Changing a nanobody against a Streptomyces vWA domain-containing protein

The target is a vWA domain-containing protein from Streptomyces, possibly one domain of it: MERLVADYGDPARASTDQVVFLLDFSRSMRGERIAELRSAFAGLSGADPTSTGKFARFYCGERLTVVRFGGGVLEERTVTVRGDGDRRTLDKVVADGGFDDSTAVWSALDRGYAIAADAVADEPQRSVSIVLMTDGESNSGIGYEEFLRRHGRLGAAVREVPTFSVHFGEADAGSLKRAAAATGGRMVDANLSSLSDAFKEIRGCH

The starting nanobody, numbered sequentially along its chain like the target, is: QVQLQESGGGLVQAGGSLRLSCAASGNTSNLYAMGWYRQAPGKEREFVAAIFWNGSATYADSVKGRFTISRDNAKNTVYLQMNSLKPEDTAVYYCASFFKKYWGQGTQVTVSS

Predicted complex (target, then binder):
Amino acid sequence: MERLVADYGDPARASTDQVVFLLDFSRSMRGERIAELRSAFAGLSGADPTSTGKFARFYCGERLTVVRFGGGVLEERTVTVRGDGDRRTLDKVVADGGFDDSTAVWSALDRGYAIAADAVADEPQRSVSIVLMTDGESNSGIGYEEFLRRHGRLGAAVREVPTFSVHFGEADAGSLKRAAAATGGRMVDANLSSLSDAFKEIRGCH
Amino acid sequence: QVQLQESGGGLVQAGGSLRLSCAASGNTSNLYAMGWYRQAPGKEREFVAAIFWNGSATYADSVKGRFTISRDNAKNTVYLQMNSLKPEDTAVYYCASFFKKYWGQGTQVTVSS
């Protein structure tokens, strides 16, 4: 355990400094989908204290932001991760969160890029990644074309922030693949091998 | 690898109760979340309940209030207490893990009217 943590840690060098999780808490996510979402989040964030090995925990002082969304932002929390207590704080936001009747996927992405813009403005060398976890349905907020227009007006460093989409069940994968591709990321299935691959691309301590 | 073995199924009258068990063996260190699915004849497999390492749980709407999932980490065992059973609950019940997908072989539950 400690040796694997040491192998991951060089916070002064090539770390991704912030990961923004956009977590769909709309009504359609209840039941199996929220169980899958929470499991994927625990694996990617290191919130599960029983996780070991290549599902690396963030120990380099990375910032993890969780945005729970439905028709709007339901809850937003950022922590700088130095230990398990910080990860438990984020797990509580995910575990205790309520659901909303509406889903505004493109507005959530727009909020994600606003957070990224603030992060880059505060620390221009900061590397940011966005992880969108959703079943792909969007029925409120701005539309896809409006999101693309707003995204296109961002500064280059922020526009190039990748979005990785994690889809669940029978989700509409087409729209999610288009969003991920347009923003320099990719779609990731919520399963063990796909999460391992995502760690290689979105980990903070590269 | 991980093996999952269900037990506790059987025939029960409507309104009755059963308790299913799922014993995990092998390399169980990565079993963050475990749960139950069921599949009735001619229907798709559906989610029933899940429980996480810290004991929190989530349920399908169709069983909420009647079923309770629990776990005993010392025994690597997950339980499903099924109360107020209805004929609609008749199915093969499968134990499963979530982060790394392992499946049990299933146990039959039959609820007679």

All structures and binding outcomes here are computed, and none has been tested by experiment.

The first design makes the change F99H in the binder's CDR3, where Phe99 rests against the target's Ser39, Gly43, Leu192 and Leu195. Is the interaction likely to be reinforced? No, it is likely undermined, and the modelled complex becomes uncertain. A smaller, more polar ring probably suits the two leucines less well. The starting nanobody remains the parent sequence, the best so far and the basis for the next change.

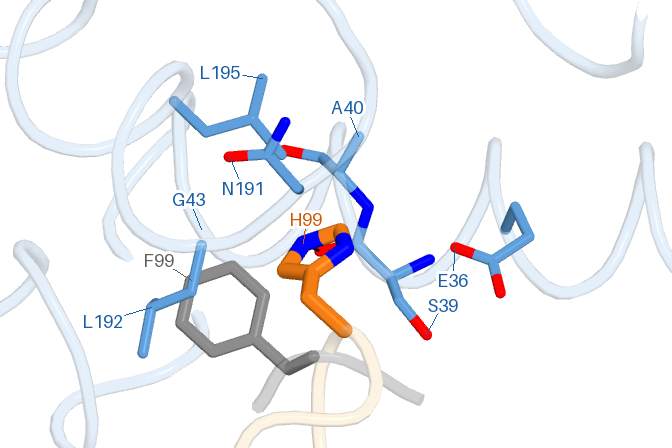
F99H near the target's Ser39, Gly43, Leu192 and Leu195, with the old side chain gray, the new one orange and target residues blue. These views use one predicted model apiece and draw its polar contacts as dashes; the text follows the consensus of the predictions, so the two can differ.

In CDR1, the binder's Tyr32 lies against the target's Arg38, Ser39, Ala42 and Asp48. Is the predicted effect of Y32L on affinity positive, negative or null? Negative. No reliable binding arrangement emerges. Leucine lacks tyrosine's reach and hydroxyl, which may both matter on this partly polar surface.

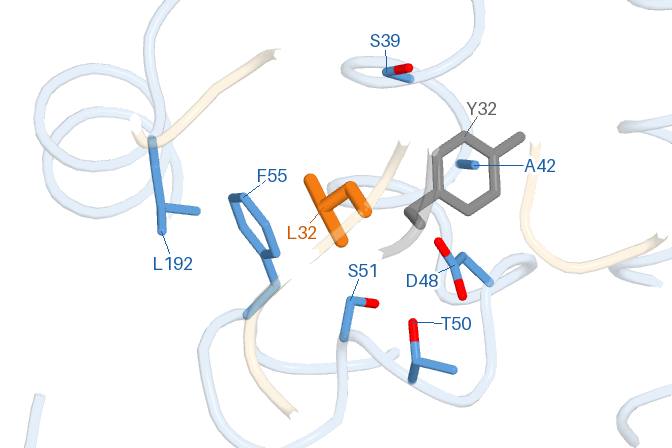
Y32L beside the target's Ser39, Ala42 and Asp48.

The binder's Trp53, in CDR2, sits against the target's Pro49. Does W53Y make a better or a worse binder? A better one, by prediction. Tyr53 keeps Pro49 and adds the target's Thr50, while the binder's Tyr32 now reaches Pro49 too. The smaller ring may let both tyrosines settle against this loop. W53Y joins the parent sequence.

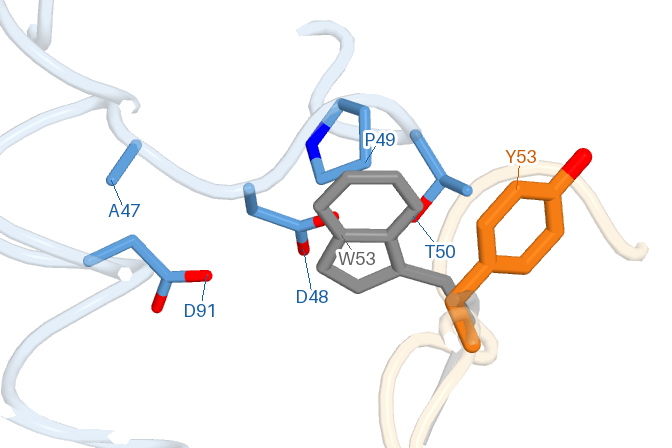
W53Y by the target's Pro49 and Thr50.

In this parent sequence, Tyr32 touches the target's Ser39, Ala42, Asp48 and Pro49 and hydrogen-bonds to Asp91. Would Y32H be a gain or a loss for binding? A predicted loss. His32 retains only Ala42 and Asp48, probably because it is too short to reach Asp91. A close approach of like charges, the binder's Lys64 and the target's Arg30, also disappears, but that does not rescue the design.

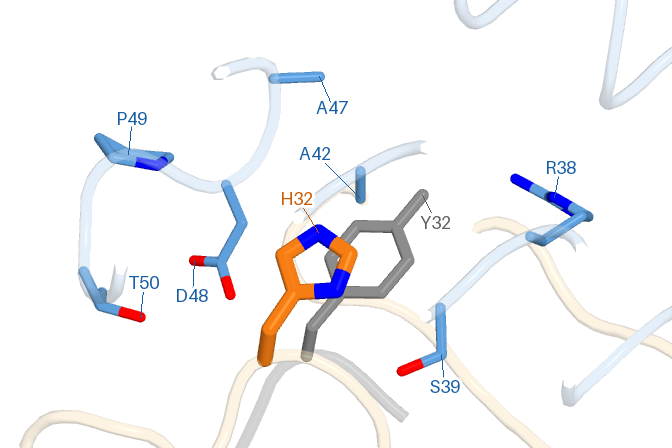
Y32H among the target's Ser39, Ala42, Asp48 and Pro49.

The binder's Phe52, in CDR2, leans on Ala35 and Arg38 in a target helix. What verdict does F52Y earn? Strongly unfavourable; predicted binding falls sharply. The model cannot place the nanobody with confidence. There may be no room for an added hydroxyl so close to the helix.

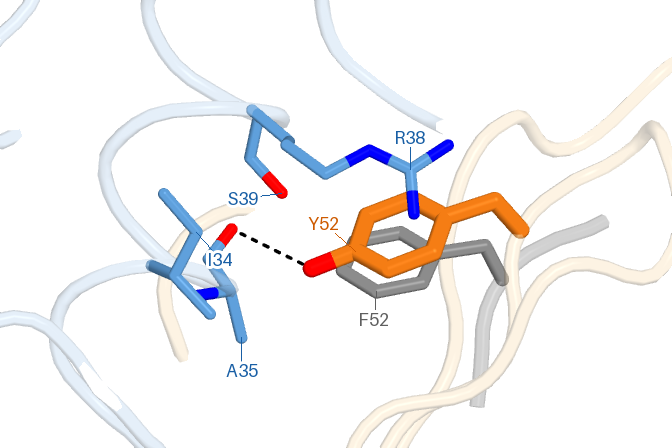
F52Y facing the target's Ile34, Ala35 and Arg38.

F52G removes the side chain that meets the target's Ala35 and Arg38. Does it favour binding or disfavour it? It is predicted to disfavour it heavily, leaving the binder's position in doubt. Glycine offers the helix no side chain and may also loosen CDR2.

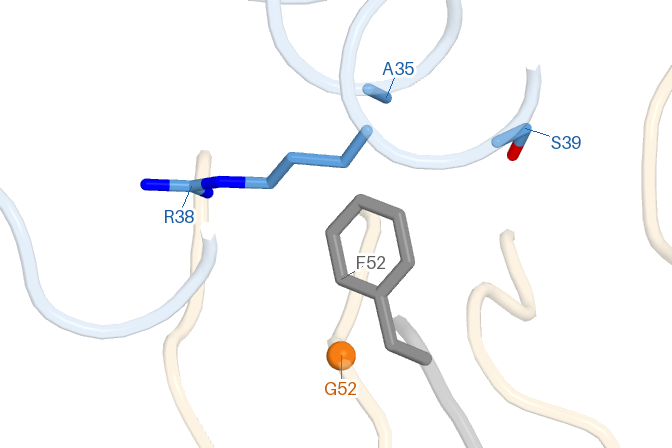
F52G opposite the target's Ala35, Arg38 and Ser39.

Further along CDR2, the binder's Ser56 hydrogen-bonds to the target's Arg38. Is S56Y likely to reinforce the interaction? No, it is likely to undermine it severely. No dependable complex is found. Tyrosine has a hydroxyl too, but carries it much farther from the backbone, probably overshooting the spot that serine fills.

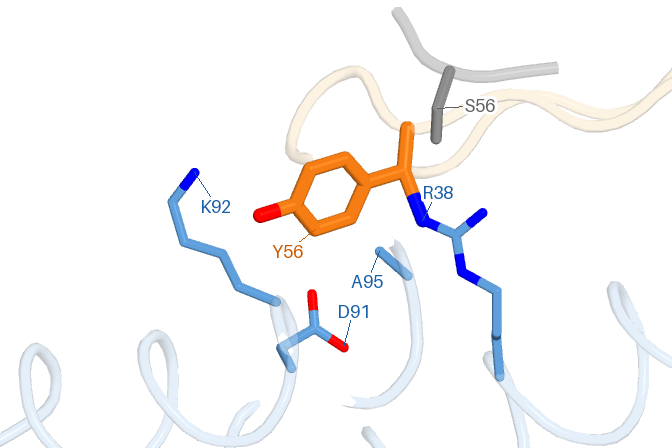
S56Y near the target's Arg38, Asp91 and Ala95.

F52P puts proline in place of the binder's ring against the target's Ala35 and Arg38. Is the expected effect on affinity positive, negative or null? Strongly negative, with the docking left unresolved. Proline restricts the backbone and removes its amide hydrogen, which could distort the start of CDR2.

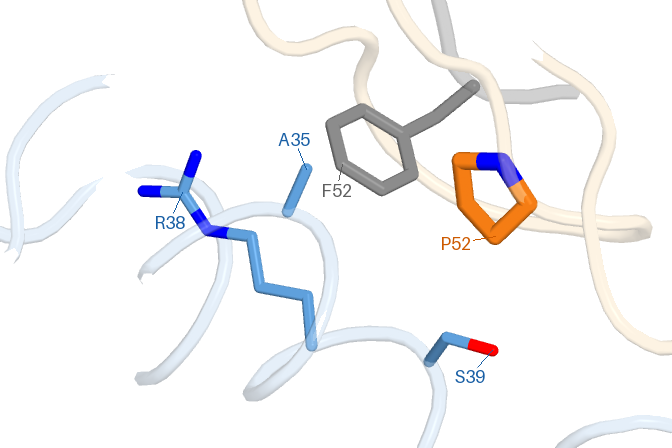
F52P alongside the target's Ala35, Arg38 and Ser39.

Y32V shortens the binder side chain that spans the target's Ser39, Ala42, Asp48 and Pro49 and bonds to Asp91. Is the result a better or a worse binder? A much worse one in the prediction, with no trustworthy placement. Short, branched valine presumably cannot bridge helix and loop, and its side chain cannot form a hydrogen bond.

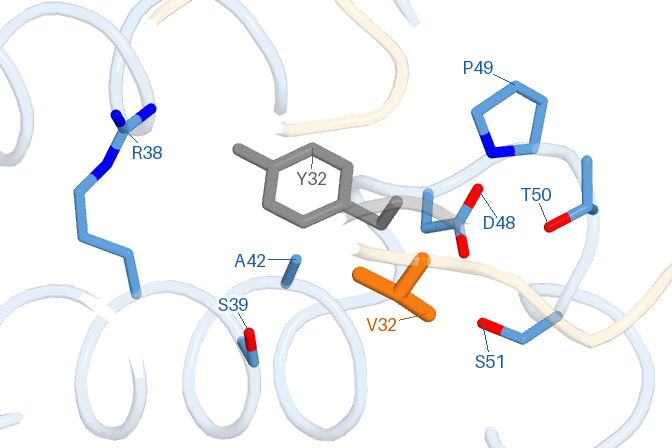
Y32V between the target's Ser39, Ala42, Asp48 and Pro49.

F52N sets a small, neutral amide where the binder's Phe52 meets the target's Ala35 and Arg38. Would it be a gain or a loss? Neither one; predicted binding is about the same. Asn52 only grazes Arg38, Ser39 and Ala42. The binder's Tyr32 trades the target's Ala42, Asp48 and Pro49 for Ser51 and Leu192, and Tyr53 gains a hydrogen bond to the backbone of the target's Ala47. This rearrangement may offset the missing ring, so an aromatic residue is not indispensable here. The parent sequence keeps Phe52.

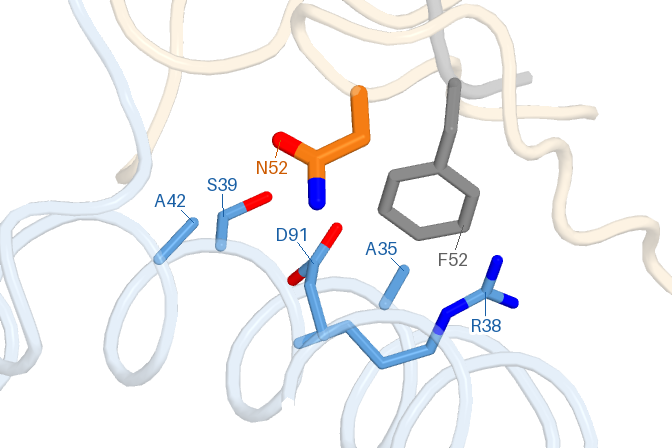
F52N near the target's Ala35, Arg38, Ser39 and Ala42.

Y32F keeps the binder's ring over the target's Ser39, Ala42, Asp48 and Pro49 but drops the hydroxyl that bonds to Asp91. What verdict does it deserve? Very unfavourable; computed binding drops steeply, and the complex is poorly defined. Since only the hydroxyl differs, its hydrogen bonding appears central to tyrosine's value here.

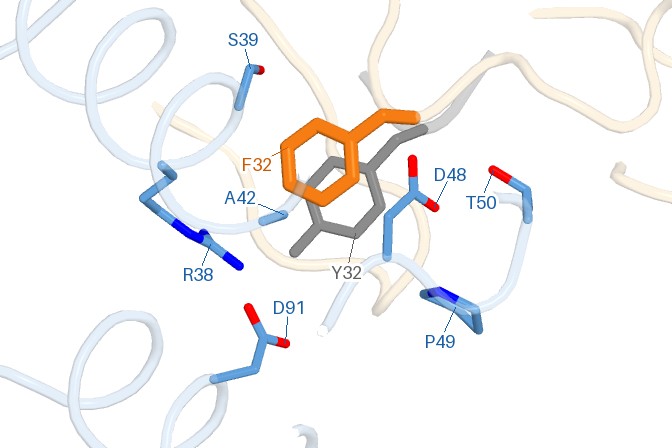
Y32F overlaid on the parent's pose, with the target's Arg38, Asp48, Pro49 and Asp91.

Y32L now comes in the Tyr53 background, where the binder's Tyr32 has the Pro49 contact and the Asp91 bond to the target. Does it favour binding or disfavour it? The prediction disfavours it strongly and gives no settled arrangement. Leucine supplies neither ring nor hydroxyl, and Tyr53 evidently cannot compensate.

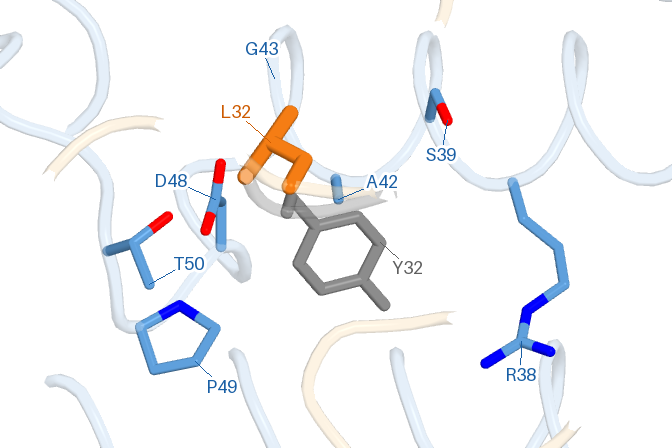
Y32L overlaid on the parent's pose, with the target's Ser39, Ala42, Asp48 and Pro49.

S56R replaces the binder's serine that hydrogen-bonds to the target's Arg38. Is the interaction likely to be reinforced? No, it is likely to be badly undermined, and the nanobody's orientation becomes unclear. Arginine would put a positive charge beside Arg38, though bulk alone may be enough, since neutral tyrosine also fares poorly.

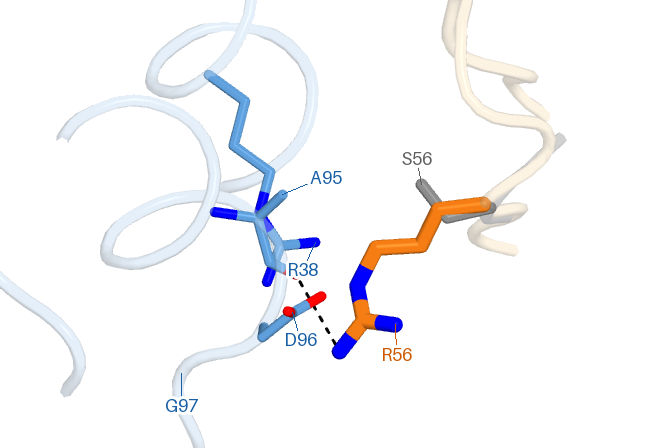
S56R close to the target's Arg38, Ala95 and Asp96.

F52D brings a negative charge to the binder position facing the target's Ala35 and Arg38. Is the predicted effect on affinity positive, negative or null? Sharply negative. The model finds no convincing complex, despite the possibility of a salt bridge to Arg38. Similarly sized asparagine is tolerated, so the cost may lie in burying a charge beside Ala35.

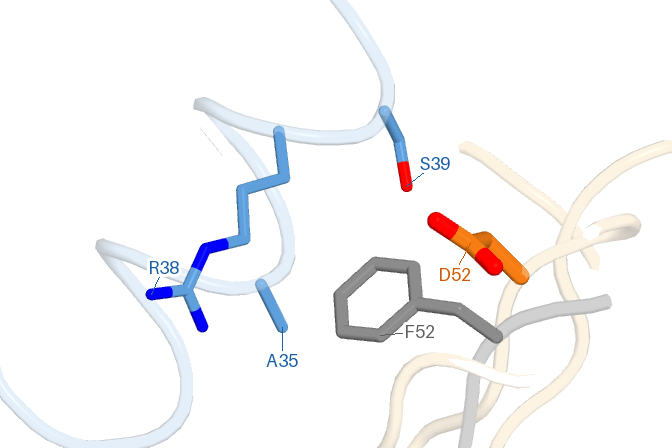
F52D next to the target's Ala35, Arg38 and Ser39.

The binder's Asn54, in CDR2, just brushes the target's Arg38 and Ala95. Does N54W make a better or a worse binder? A far worse one is predicted, with no secure fit. The light original contacts do not explain this; tryptophan may crowd Arg38 or disturb the CDR2 turn.

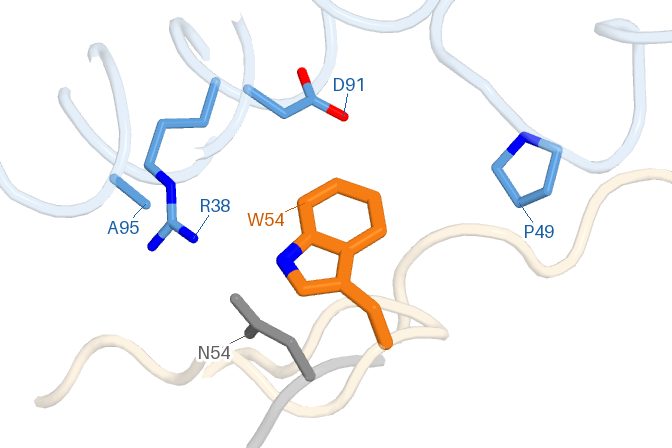
N54W near the target's Arg38, Pro49, Asp91 and Ala95.

In CDR1, the binder's Asn30 makes only glancing contact with the target's Thr50 and Ser51. Would N30G be a gain or a loss? A large predicted gain. Gly30 and the neighbouring Leu31 both form backbone hydrogen bonds to Thr50, and the binder's Tyr32 now rests against and hydrogen-bonds to the target's Arg38. Glycine's small size and flexibility probably let CDR1 draw closer to the target loop. N30G is carried into the parent sequence.

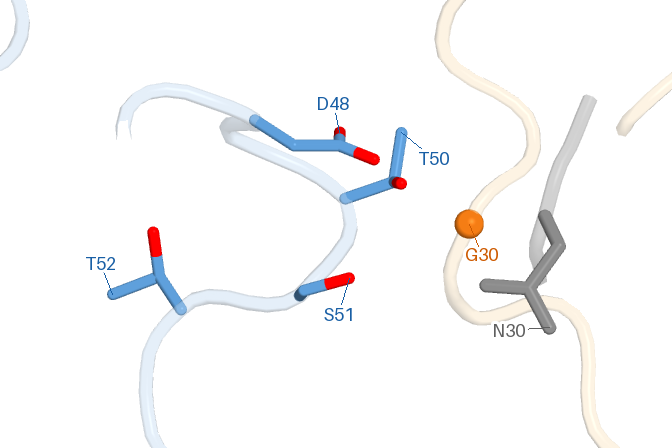
N30G beside the target's Asp48, Thr50, Ser51 and Thr52.

The binder's Lys100, in CDR3, scarcely reaches the target's Ser196. What verdict goes to K100W? Favourable; predicted binding goes up. Trp100 lies against the target's Phe55, Ser193 and Ser196. The binder's Phe98 gains contact with Glu36, while Phe99 lets go of Leu195. The broad ring likely covers surface that lysine leaves unused, and removing a positive charge near the target's Lys200 may help. The parent sequence takes up K100W.

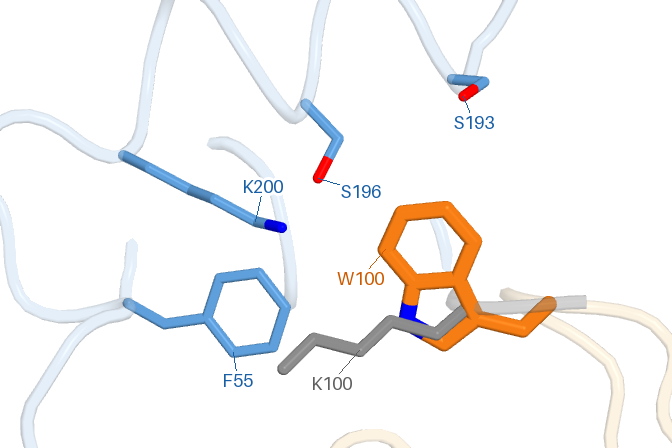
K100W among the target's Phe55, Ser193, Ser196 and Lys200.

In this parent sequence, the binder's Gly30 only skims the target's Asp48, Thr50, Ser51 and Phe55. Does G30K favour binding or disfavour it? It is predicted to disfavour it greatly. Lys30 finds no lasting partner, the binder's Leu31 loses its backbone bond to Thr50, and Trp100 loses the target's Ser193. As with asparagine, a side chain here seems to keep CDR1 from its closest fit.

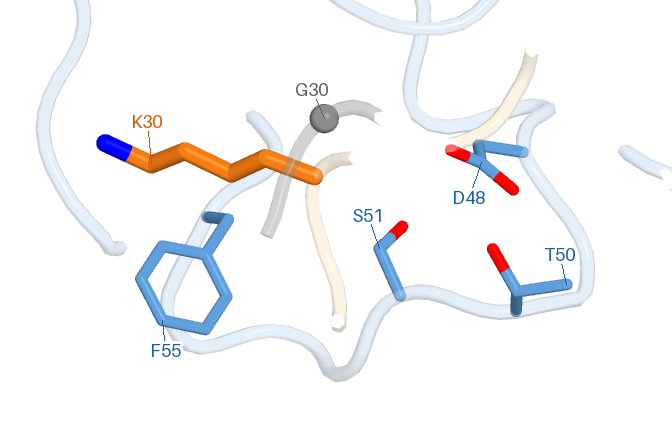
G30K by the target's Asp48, Thr50, Ser51 and Phe55.

The best design overall is N30G/W53Y/K100W, predicted to bind far better than the start, with a confidently modelled interface: QVQLQESGGGLVQAGGSLRLSCAASGNTSGLYAMGWYRQAPGKEREFVAAIFYNGSATYADSVKGRFTISRDNAKNTVYLQMNSLKPEDTAVYYCASFFWKYWGQGTQVTVSS

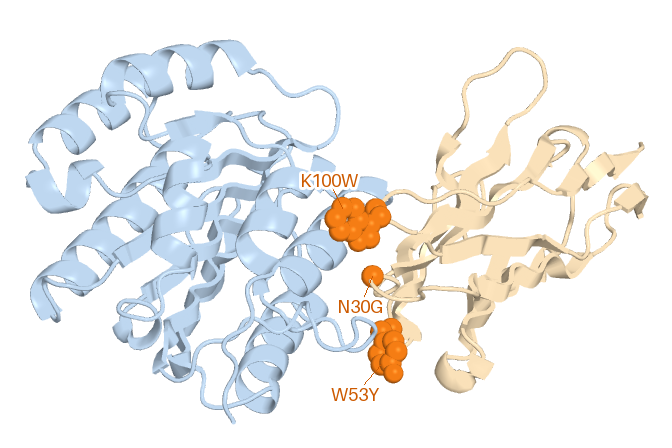
The final complex, with the target pale blue, the binder pale orange and the changed side chains as orange spheres.

Against this target, the predictions favour a CDR1 that hugs the loop around Thr50. That means glycine at binder position 30, allowing Leu31 its backbone bond, and tyrosine at 32, hydrogen-bonding to the target's Arg38 and Asp91. In CDR2 they favour Tyr53 against the target's Pro49 and Thr50, small Ser56 bonded to Arg38, and Phe52 against Ile34, Ala35 and Arg38, with asparagine a comparable alternative where it was tried. In CDR3 they favour aromatic Phe99 and Trp100 over the target surface around Phe55, Leu192 and Ser196.

The final model also has the binder's Tyr37, Phe47, Thr58, Phe98 and Lys101 engaging the target from Gly31 to Glu36, with Lys101 forming salt bridges to Glu32 and Glu36, though no design tests these positions. The predictions argue against a long side chain at binder position 30, replacing Tyr32, bulk at 54 or 56, histidine at 99, and tyrosine, glycine, proline or aspartate at 52.